User: How does a minibinder grip a site where tryptophans and valines lie among charged side chains? The target is the cation transport regulator ChaB from Gammaproteobacteria.

Target: MPYQDTNDLPDNVKHVLPEHAQAIYKEAFNSAWQQYRDPDDRRGDDSREETAHKVAWAAVKQSYRKGDDERWHKK

Starting binder: SLNMSVFEALRSIAKDVDASTEAGRALLSVIADAMAVLADDDPKGAIRTFKRLFAKAVRKYPDAYPPKIVRKSKELIAR

Here is the predicted structure of the unmutated complex.
Amino acid sequence: MPYQDTNDLPDNVKHVLPEHAQAIYKEAFNSAWQQYRDPDDRRGDDSREETAHKVAWAAVKQSYRKGDDERWHKK
Amino acid sequence: SLNMSVFEALRSIAKDVDASTEAGRALLSVIADAMAVLADDDPKGAIRTFKRLFAKAVRKYPDAYPPKIVRKSKELIAR
């Protein structure tokens, strides 16, 4: 399901990502949710939700990395 | 997969976690790390990451995790 705002994101995402990265995650997730509606466009047997989560994390990783405090920080 | 993917297993554990506790927040961080590895299309790596970091979390917070969470975590690790 697409997310309307960052407060709706999964708890593990909200806990580790700062607000700007949460916005990136949400927008990339929602975009991928629409893009991968058709199972034939997905990798292997990945669900729509898993595909969108993978795209969202890839988008976050472009600008953020995990720090020693188990939180993600801008590169 | 045998009824549940690595993604679904991690999501299931995350939904049971009590985010109001420090032990719960530590486990949410473990799940996030495993999810980030999974995003590199490495489900076995995600399991190895979860196993290593869950063991650390249990050592830091002994007896803090409810039996249901421990059972689900061990089931994931055993894959």

Reply: It has to cover nonpolar surface while giving nearby polar groups suitable partners. The binder's helix 2 lies along target Asn12, His15, Val16, Trp57 and Trp72, while helix 1 meets target Glu49, Glu50 and His53. These structures and all the binding effects, however plausible, are computed rather than measured. Each round mutates the template, meaning the best binder so far.

User: Do Arg25Lys and Leu38Met make this a better or a worse binder?

Reply: A far better one, by prediction, and it becomes the template. Both sit in helix 2. Lys25 gives up arginine's contacts with target His15, while Met38, like leucine, only grazes target Glu50 and Lys54. Elsewhere, binder Ser29 gains a hydrogen bond to target Lys66, and binder Met35 settles against target Trp57. The helix may be better seated, but this round cannot credit either mutation alone.

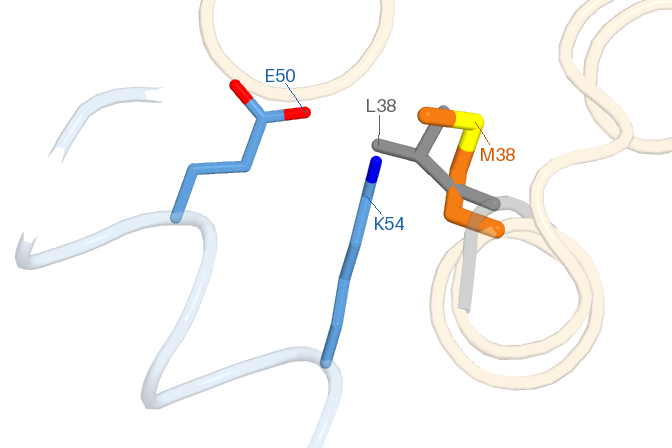
Leu38Met beside target Glu50 and Lys54, with the old side chain gray, the new one orange and target residues blue. These views use one predicted model apiece and draw its polar contacts as dashes; the text counts only contacts that most of the models share.

User: Tag the Tyr61Lys and Val70Ile variant as better, worse or a tie.

Reply: Worse, by a large predicted margin. Neither loop position 61 nor position 70 in helix 4 steadily touches the target, before or after. Binder Ser29 loses its hydrogen bond to target Lys66, but the contacts do not readily explain so large a drop.

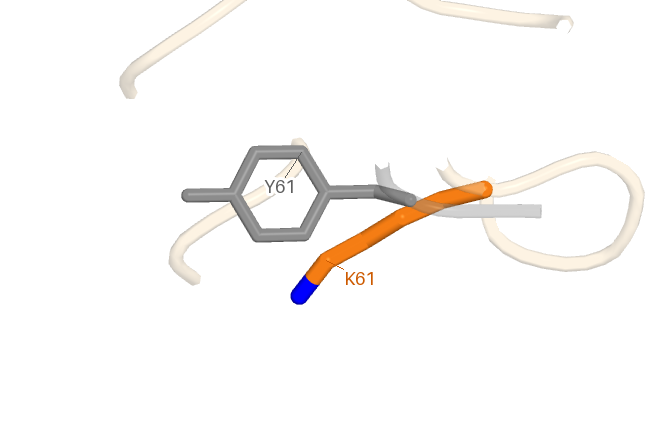
Tyr61Lys, with no target residue close enough to draw.

User: Does Leu28Asp improve binding?

Reply: No, predicted binding worsens. In helix 2, Leu28 rests against target Asp11, Asn12 and His15. Aspartate keeps the Asn12 contact and hydrogen-bonds to His15, but leaves Asp11. Lost nonpolar surface and a negative charge near that acid probably outweigh the new bond.

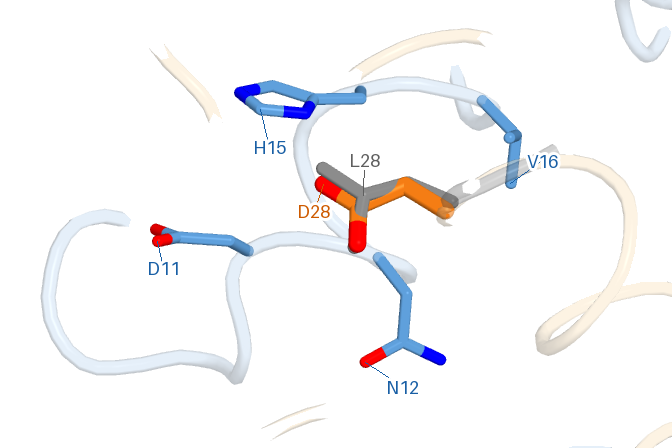
Leu28Asp with target Asp11, Asn12, His15 and Val16.

User: Evaluate the effect of Asp41Lys on affinity.

Reply: Predicted affinity falls sharply. Binder Asp41, in the loop after helix 2, forms salt bridges with target Arg43 and Lys54, despite lying near target Asp46. The variant has no reliable bound structure, plausibly because lysine turns those attractions into repulsion.

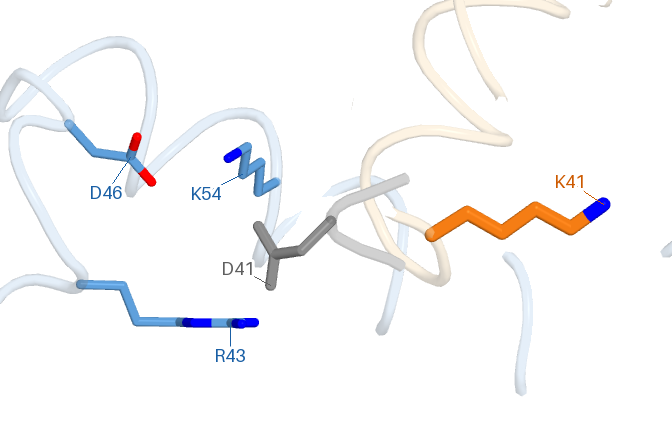
Asp41Lys with target Arg43, Asp46 and Lys54.

User: Do Phe7Leu and Ala32Ile sacrifice binding strength?

Reply: Yes, a great deal in the prediction. Phe7 in helix 1 lies against target Glu50 and His53, and Ala32 in helix 2 against target Val16 and Trp57. The variant cannot be placed with confidence. Losing the ring, crowding position 32, or both could be responsible.

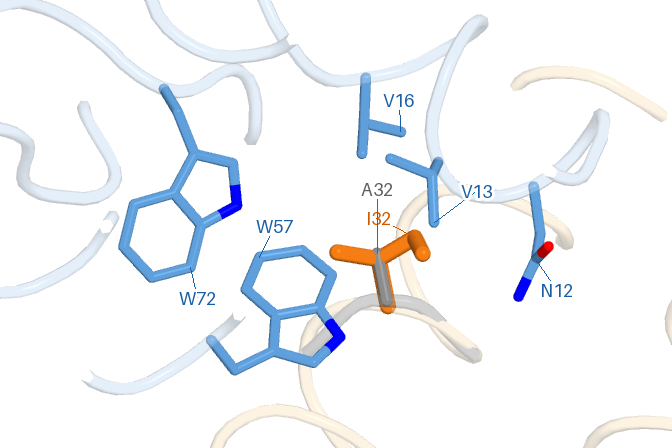
Ala32Ile with target Asn12, Val13, Val16, Trp57 and Trp72.

User: Are Ala32Val and Met38Leu likely to reinforce the interaction?

Reply: No, they are predicted to undermine it badly, leaving the binding geometry uncertain. Branched valine may crowd target Val16 and Trp57 where alanine fits, though the return to leucine at the interface's edge may contribute.

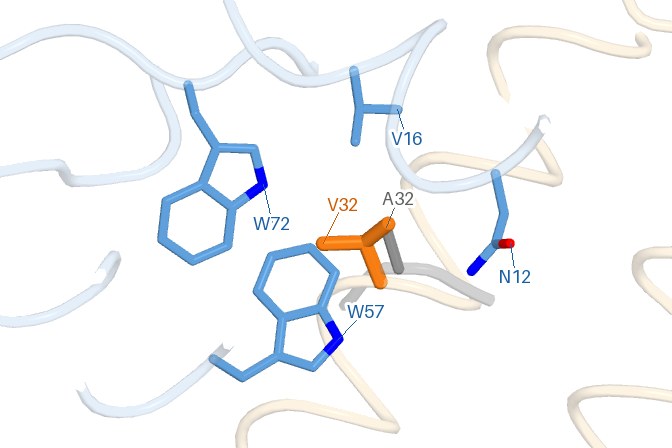
Ala32Val with target Asn12, Val16, Trp57 and Trp72.

User: Does Ala32Phe alone give a better or a worse binder?

Reply: A far worse predicted binder, with no trustworthy placement. This isolates position 32 and suggests that alanine's space against target Val16 and Trp57 cannot hold a ring, however well their nonpolar chemistry matches.

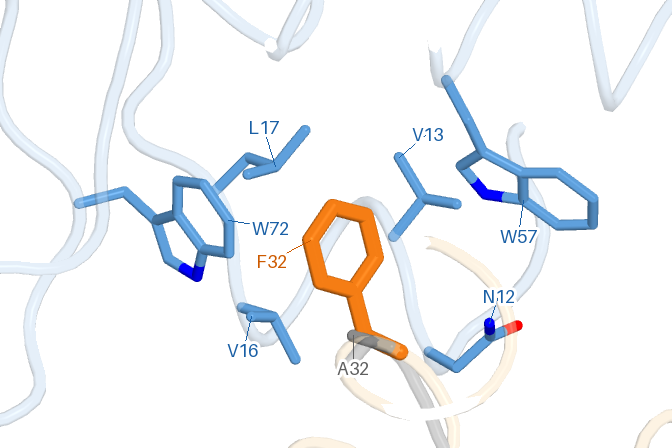
Ala32Phe with target Asn12, Val13, Val16, Leu17, Trp57 and Trp72.

User: Is Ala39Met better, worse or a tie?

Reply: Much worse, as modelled. Ala39, near the end of helix 2, sits against target Lys54 and Trp57. Methionine yields no convincing complex, perhaps because its length holds the helix away from that surface.

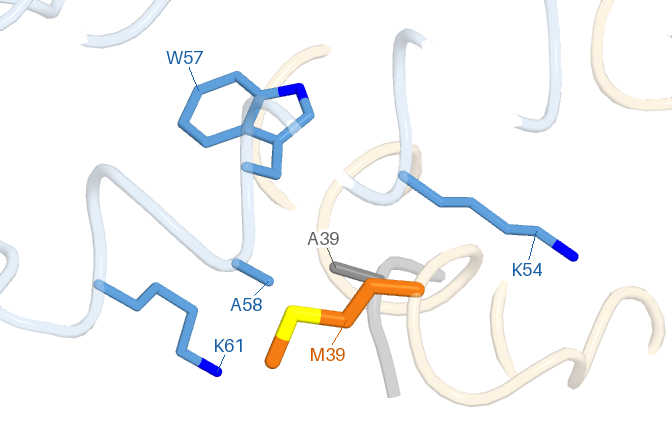
Ala39Met with target Lys54, Trp57, Ala58 and Lys61.

User: Do Ala14Tyr and Asp41Gln improve binding?

Reply: No, computed binding is far worse. Ala14 in helix 1 only brushes target Asn12, whereas tyrosine leans on it and on target Pro10. Gln41 still reaches target Arg43 and Lys54, but with hydrogen bonds in place of salt bridges. Lost charge attraction is a plausible cause, although tyrosine's effect cannot be separated.

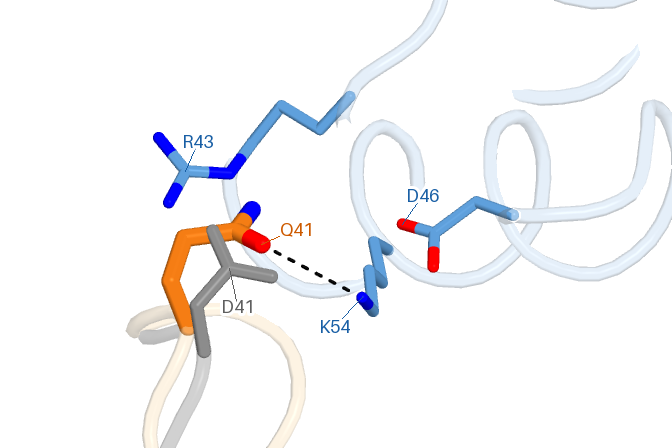
Asp41Gln with target Arg43, Asp46 and Lys54.

User: What do Phe7Ile and Met38Val do to affinity?

Reply: Expected affinity drops steeply, and no dependable structure emerges. Ile7 lacks the ring that meets target Glu50 and His53, while Val38 shortens a side chain at the rim. Both branch close to the backbone, which helices tend to disfavor, so either could hurt.

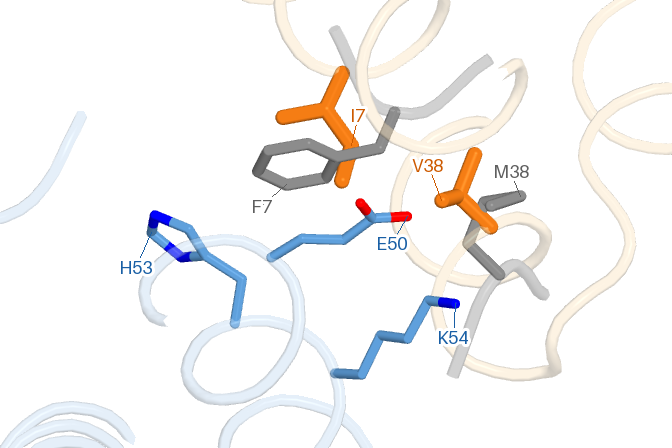
Phe7Ile and Met38Val with target Glu50, His53 and Lys54.

User: Does Met35Val cost binding strength?

Reply: Yes, the predicted loss is large. Met35 extends from helix 2 onto target Trp57. The variant's placement is unresolved, but short, branched valine probably cannot cover that ring as flexible methionine does.

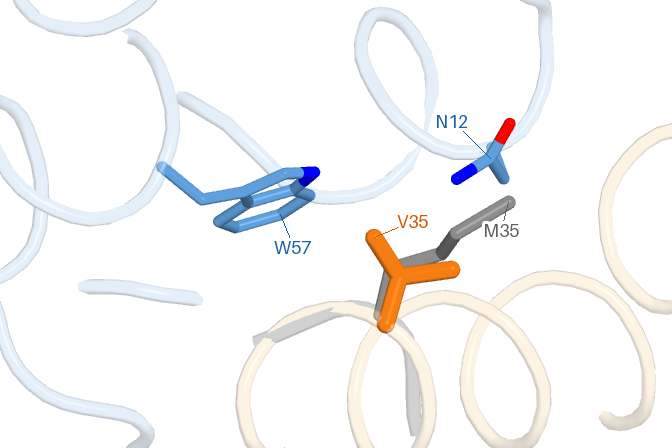
Met35Val with target Asn12 and Trp57.

User: Is Asp33Tyr likely to strengthen the interaction?

Reply: No, it is expected to weaken it. Asp33 in helix 2 forms a salt bridge with target Lys66. With tyrosine, the binder sits differently, and the new residue meets target Tyr36, Arg42, Arg43, Thr51 and Val55. The charge pair may help hold the original orientation.

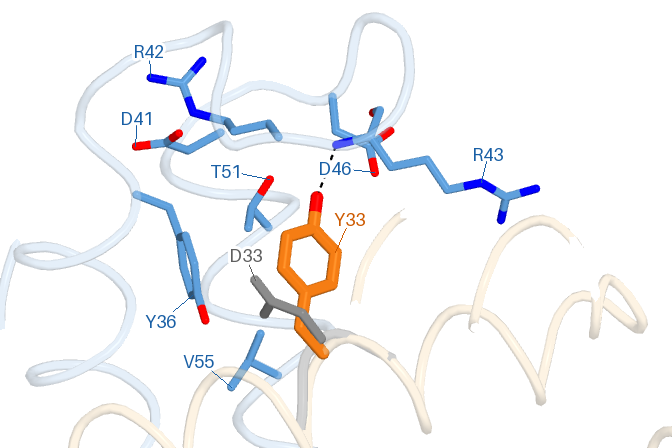
Asp33Tyr, with the old binder laid onto the new pose, near target Tyr36, Arg42, Arg43, Thr51 and Val55.

User: Assess whether Ala32Asn makes a better or a worse binder.

Reply: Far worse, the predictions say, with no clear bound arrangement. Asparagine can form hydrogen bonds, but its amide may be too bulky, or too costly to bury, where alanine touches target Val16 and Trp57.

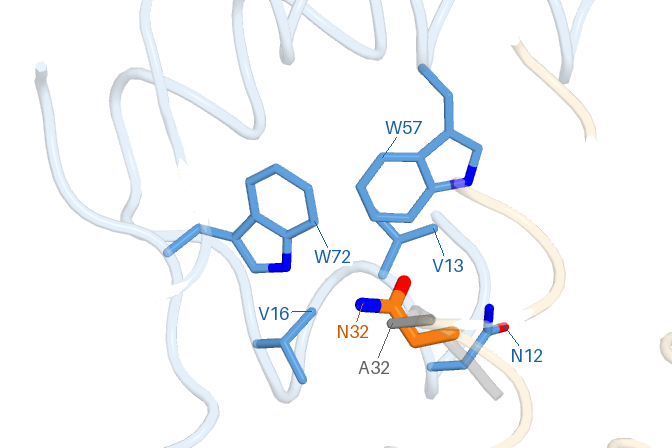
Ala32Asn with target Asn12, Val13, Val16, Trp57 and Trp72.

User: How would you tag Ala32Ser with Met38Leu: better, worse or tie?

Reply: A predicted tie, so the template stays. Ser32 keeps alanine's contacts with target Val16 and Trp57 and adds a hydrogen bond to the backbone of target Asn12. Leu38, like methionine, skims target Glu50 and Lys54. The mutations could both be neutral, or they could cancel.

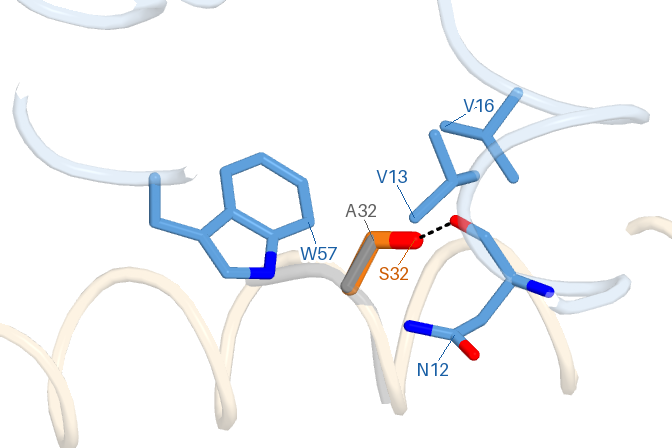
Ala32Ser with target Asn12, Val13, Val16 and Trp57.

User: Is binding improved by Ser29Thr and Ala36Leu?

Reply: No, modelled binding is far worse. In helix 2, Ser29 hydrogen-bonds to target Lys66, while Ala36 nestles against target Trp57 and Trp72, its backbone hydrogen-bonded to target Lys61. The variant finds no reliable fit. Leucine may crowd the tryptophans, though threonine could share the blame.

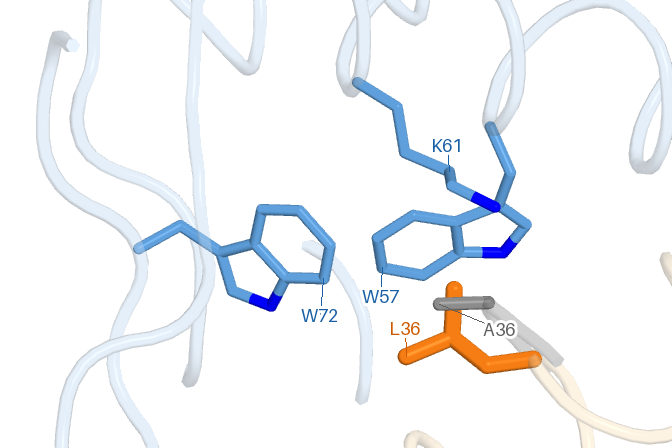
Ala36Leu with target Trp57, Lys61 and Trp72.

User: Evaluate how Leu28Val and Ala32Ile affect affinity.

Reply: Computed affinity decreases greatly, and the complex is poorly defined. Valine shortens the side chain covering target Asp11, Asn12 and His15, while isoleucine adds bulk against target Val16 and Trp57. This fits crowding at position 32 without isolating it.

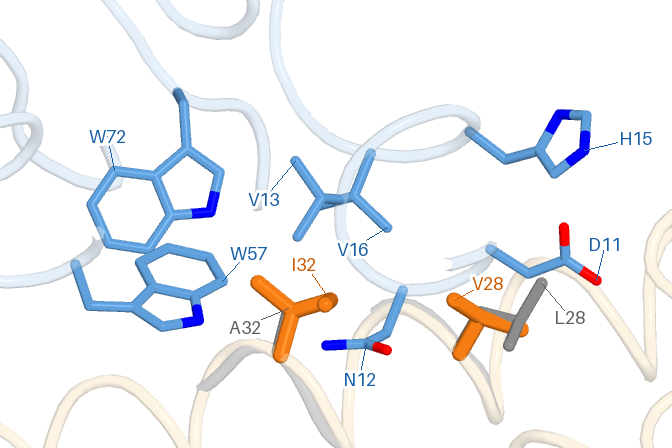
Ala32Ile and Leu28Val, laid onto the earlier design's pose, with target Asp11, Asn12, His15, Val16 and Trp57.

User: Does Ala32Ser alone sacrifice binding strength?

Reply: No, predicted strength improves, and this becomes the template. Serine again preserves the packing against target Val16 and Trp57 and hydrogen-bonds to the backbone of target Asn12. Its hydroxyl seems small enough to fit while finding a partner. The tied variant differs only by having Leu38, which suggests that methionine is preferable there, although its faint contacts do not show why.

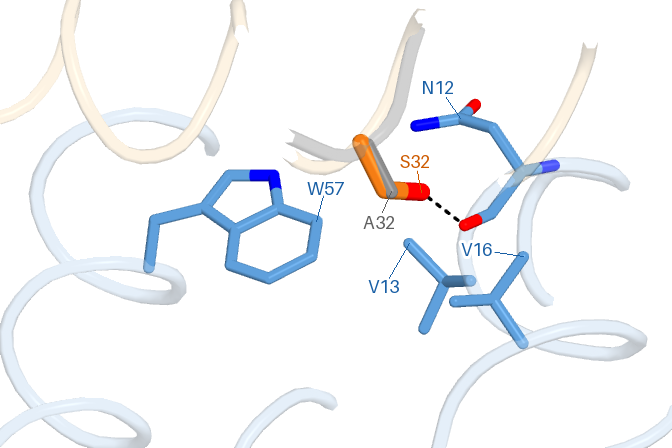
Ala32Ser with target Asn12, Val13, Val16 and Trp57.

User: Are Phe7Leu and Asp41Asn likely to reinforce the interaction?

Reply: No, they are predicted to undermine it. Leu7 keeps phenylalanine's contacts with target Glu50 and His53 and also reaches target Lys54. Asn41 trades this template's salt bridge with Lys54 for hydrogen bonds to it and to target Arg43. Every tested variant lacking Asp41 fares worse, pointing to charge, though the missing ring may also matter.

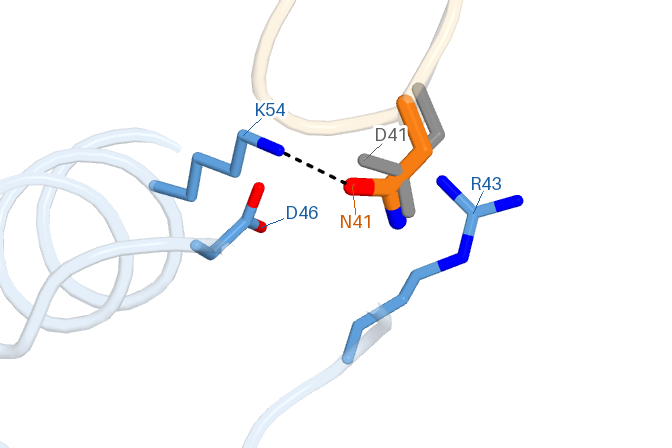
Asp41Asn with target Arg43, Asp46 and Lys54.

User: Does Ser32Trp turn the template into a better or a worse binder?

Reply: A much worse one in the predictions, with no credible placement. Tryptophan removes the hydroxyl that bonds to target Asn12 and probably cannot fit beside target Val16 and Trp57.

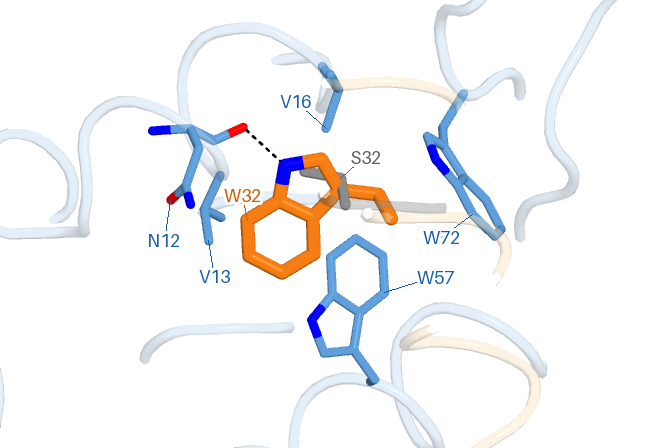
Ser32Trp with target Asn12, Val13, Val16, Trp57 and Trp72.

User: Which design ranks best overall?

Reply: The one carrying Arg25Lys, Ala32Ser and Leu38Met, which is predicted to bind far better than the start and has a confidently modelled interface.

Its sequence: SLNMSVFEALRSIAKDVDASTEAGKALLSVISDAMAVMADDDPKGAIRTFKRLFAKAVRKYPDAYPPKIVRKSKELIAR

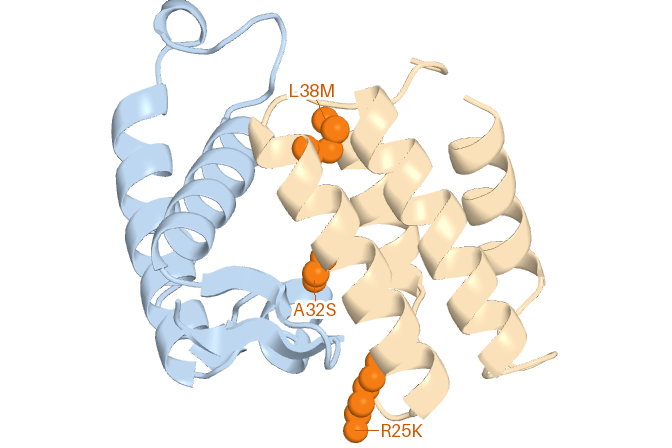
The whole final complex, target pale blue and binder pale orange, with side chains that differ from the start as orange spheres.

User: What does this target want from a binder?

Reply: The predictions favor a closely seated helix 2 with small side chains facing target Trp57. At binder position 32, serine does best and alanine is tolerated, while every variant with something larger does far worse. Alanine is favored at 39 and, on less direct evidence, at 36.

Around these, the predictions favor longer nonpolar side chains: binder Leu28 against target Asn12 and His15, binder Met35 on target Trp57, and binder Met38 at the rim. Binder Phe7 against target Glu50 and His53 seems worth keeping, though it is never changed alone. Acids at binder positions 33 and 41 pair with target Lys66 and Lys54, respectively, and the untested binder Asp40 pairs with target Lys61.

The predictions argue against bulk at the small positions, a short branched residue at 35, an acid at 28, and loss of the negative charge at 33 or 41.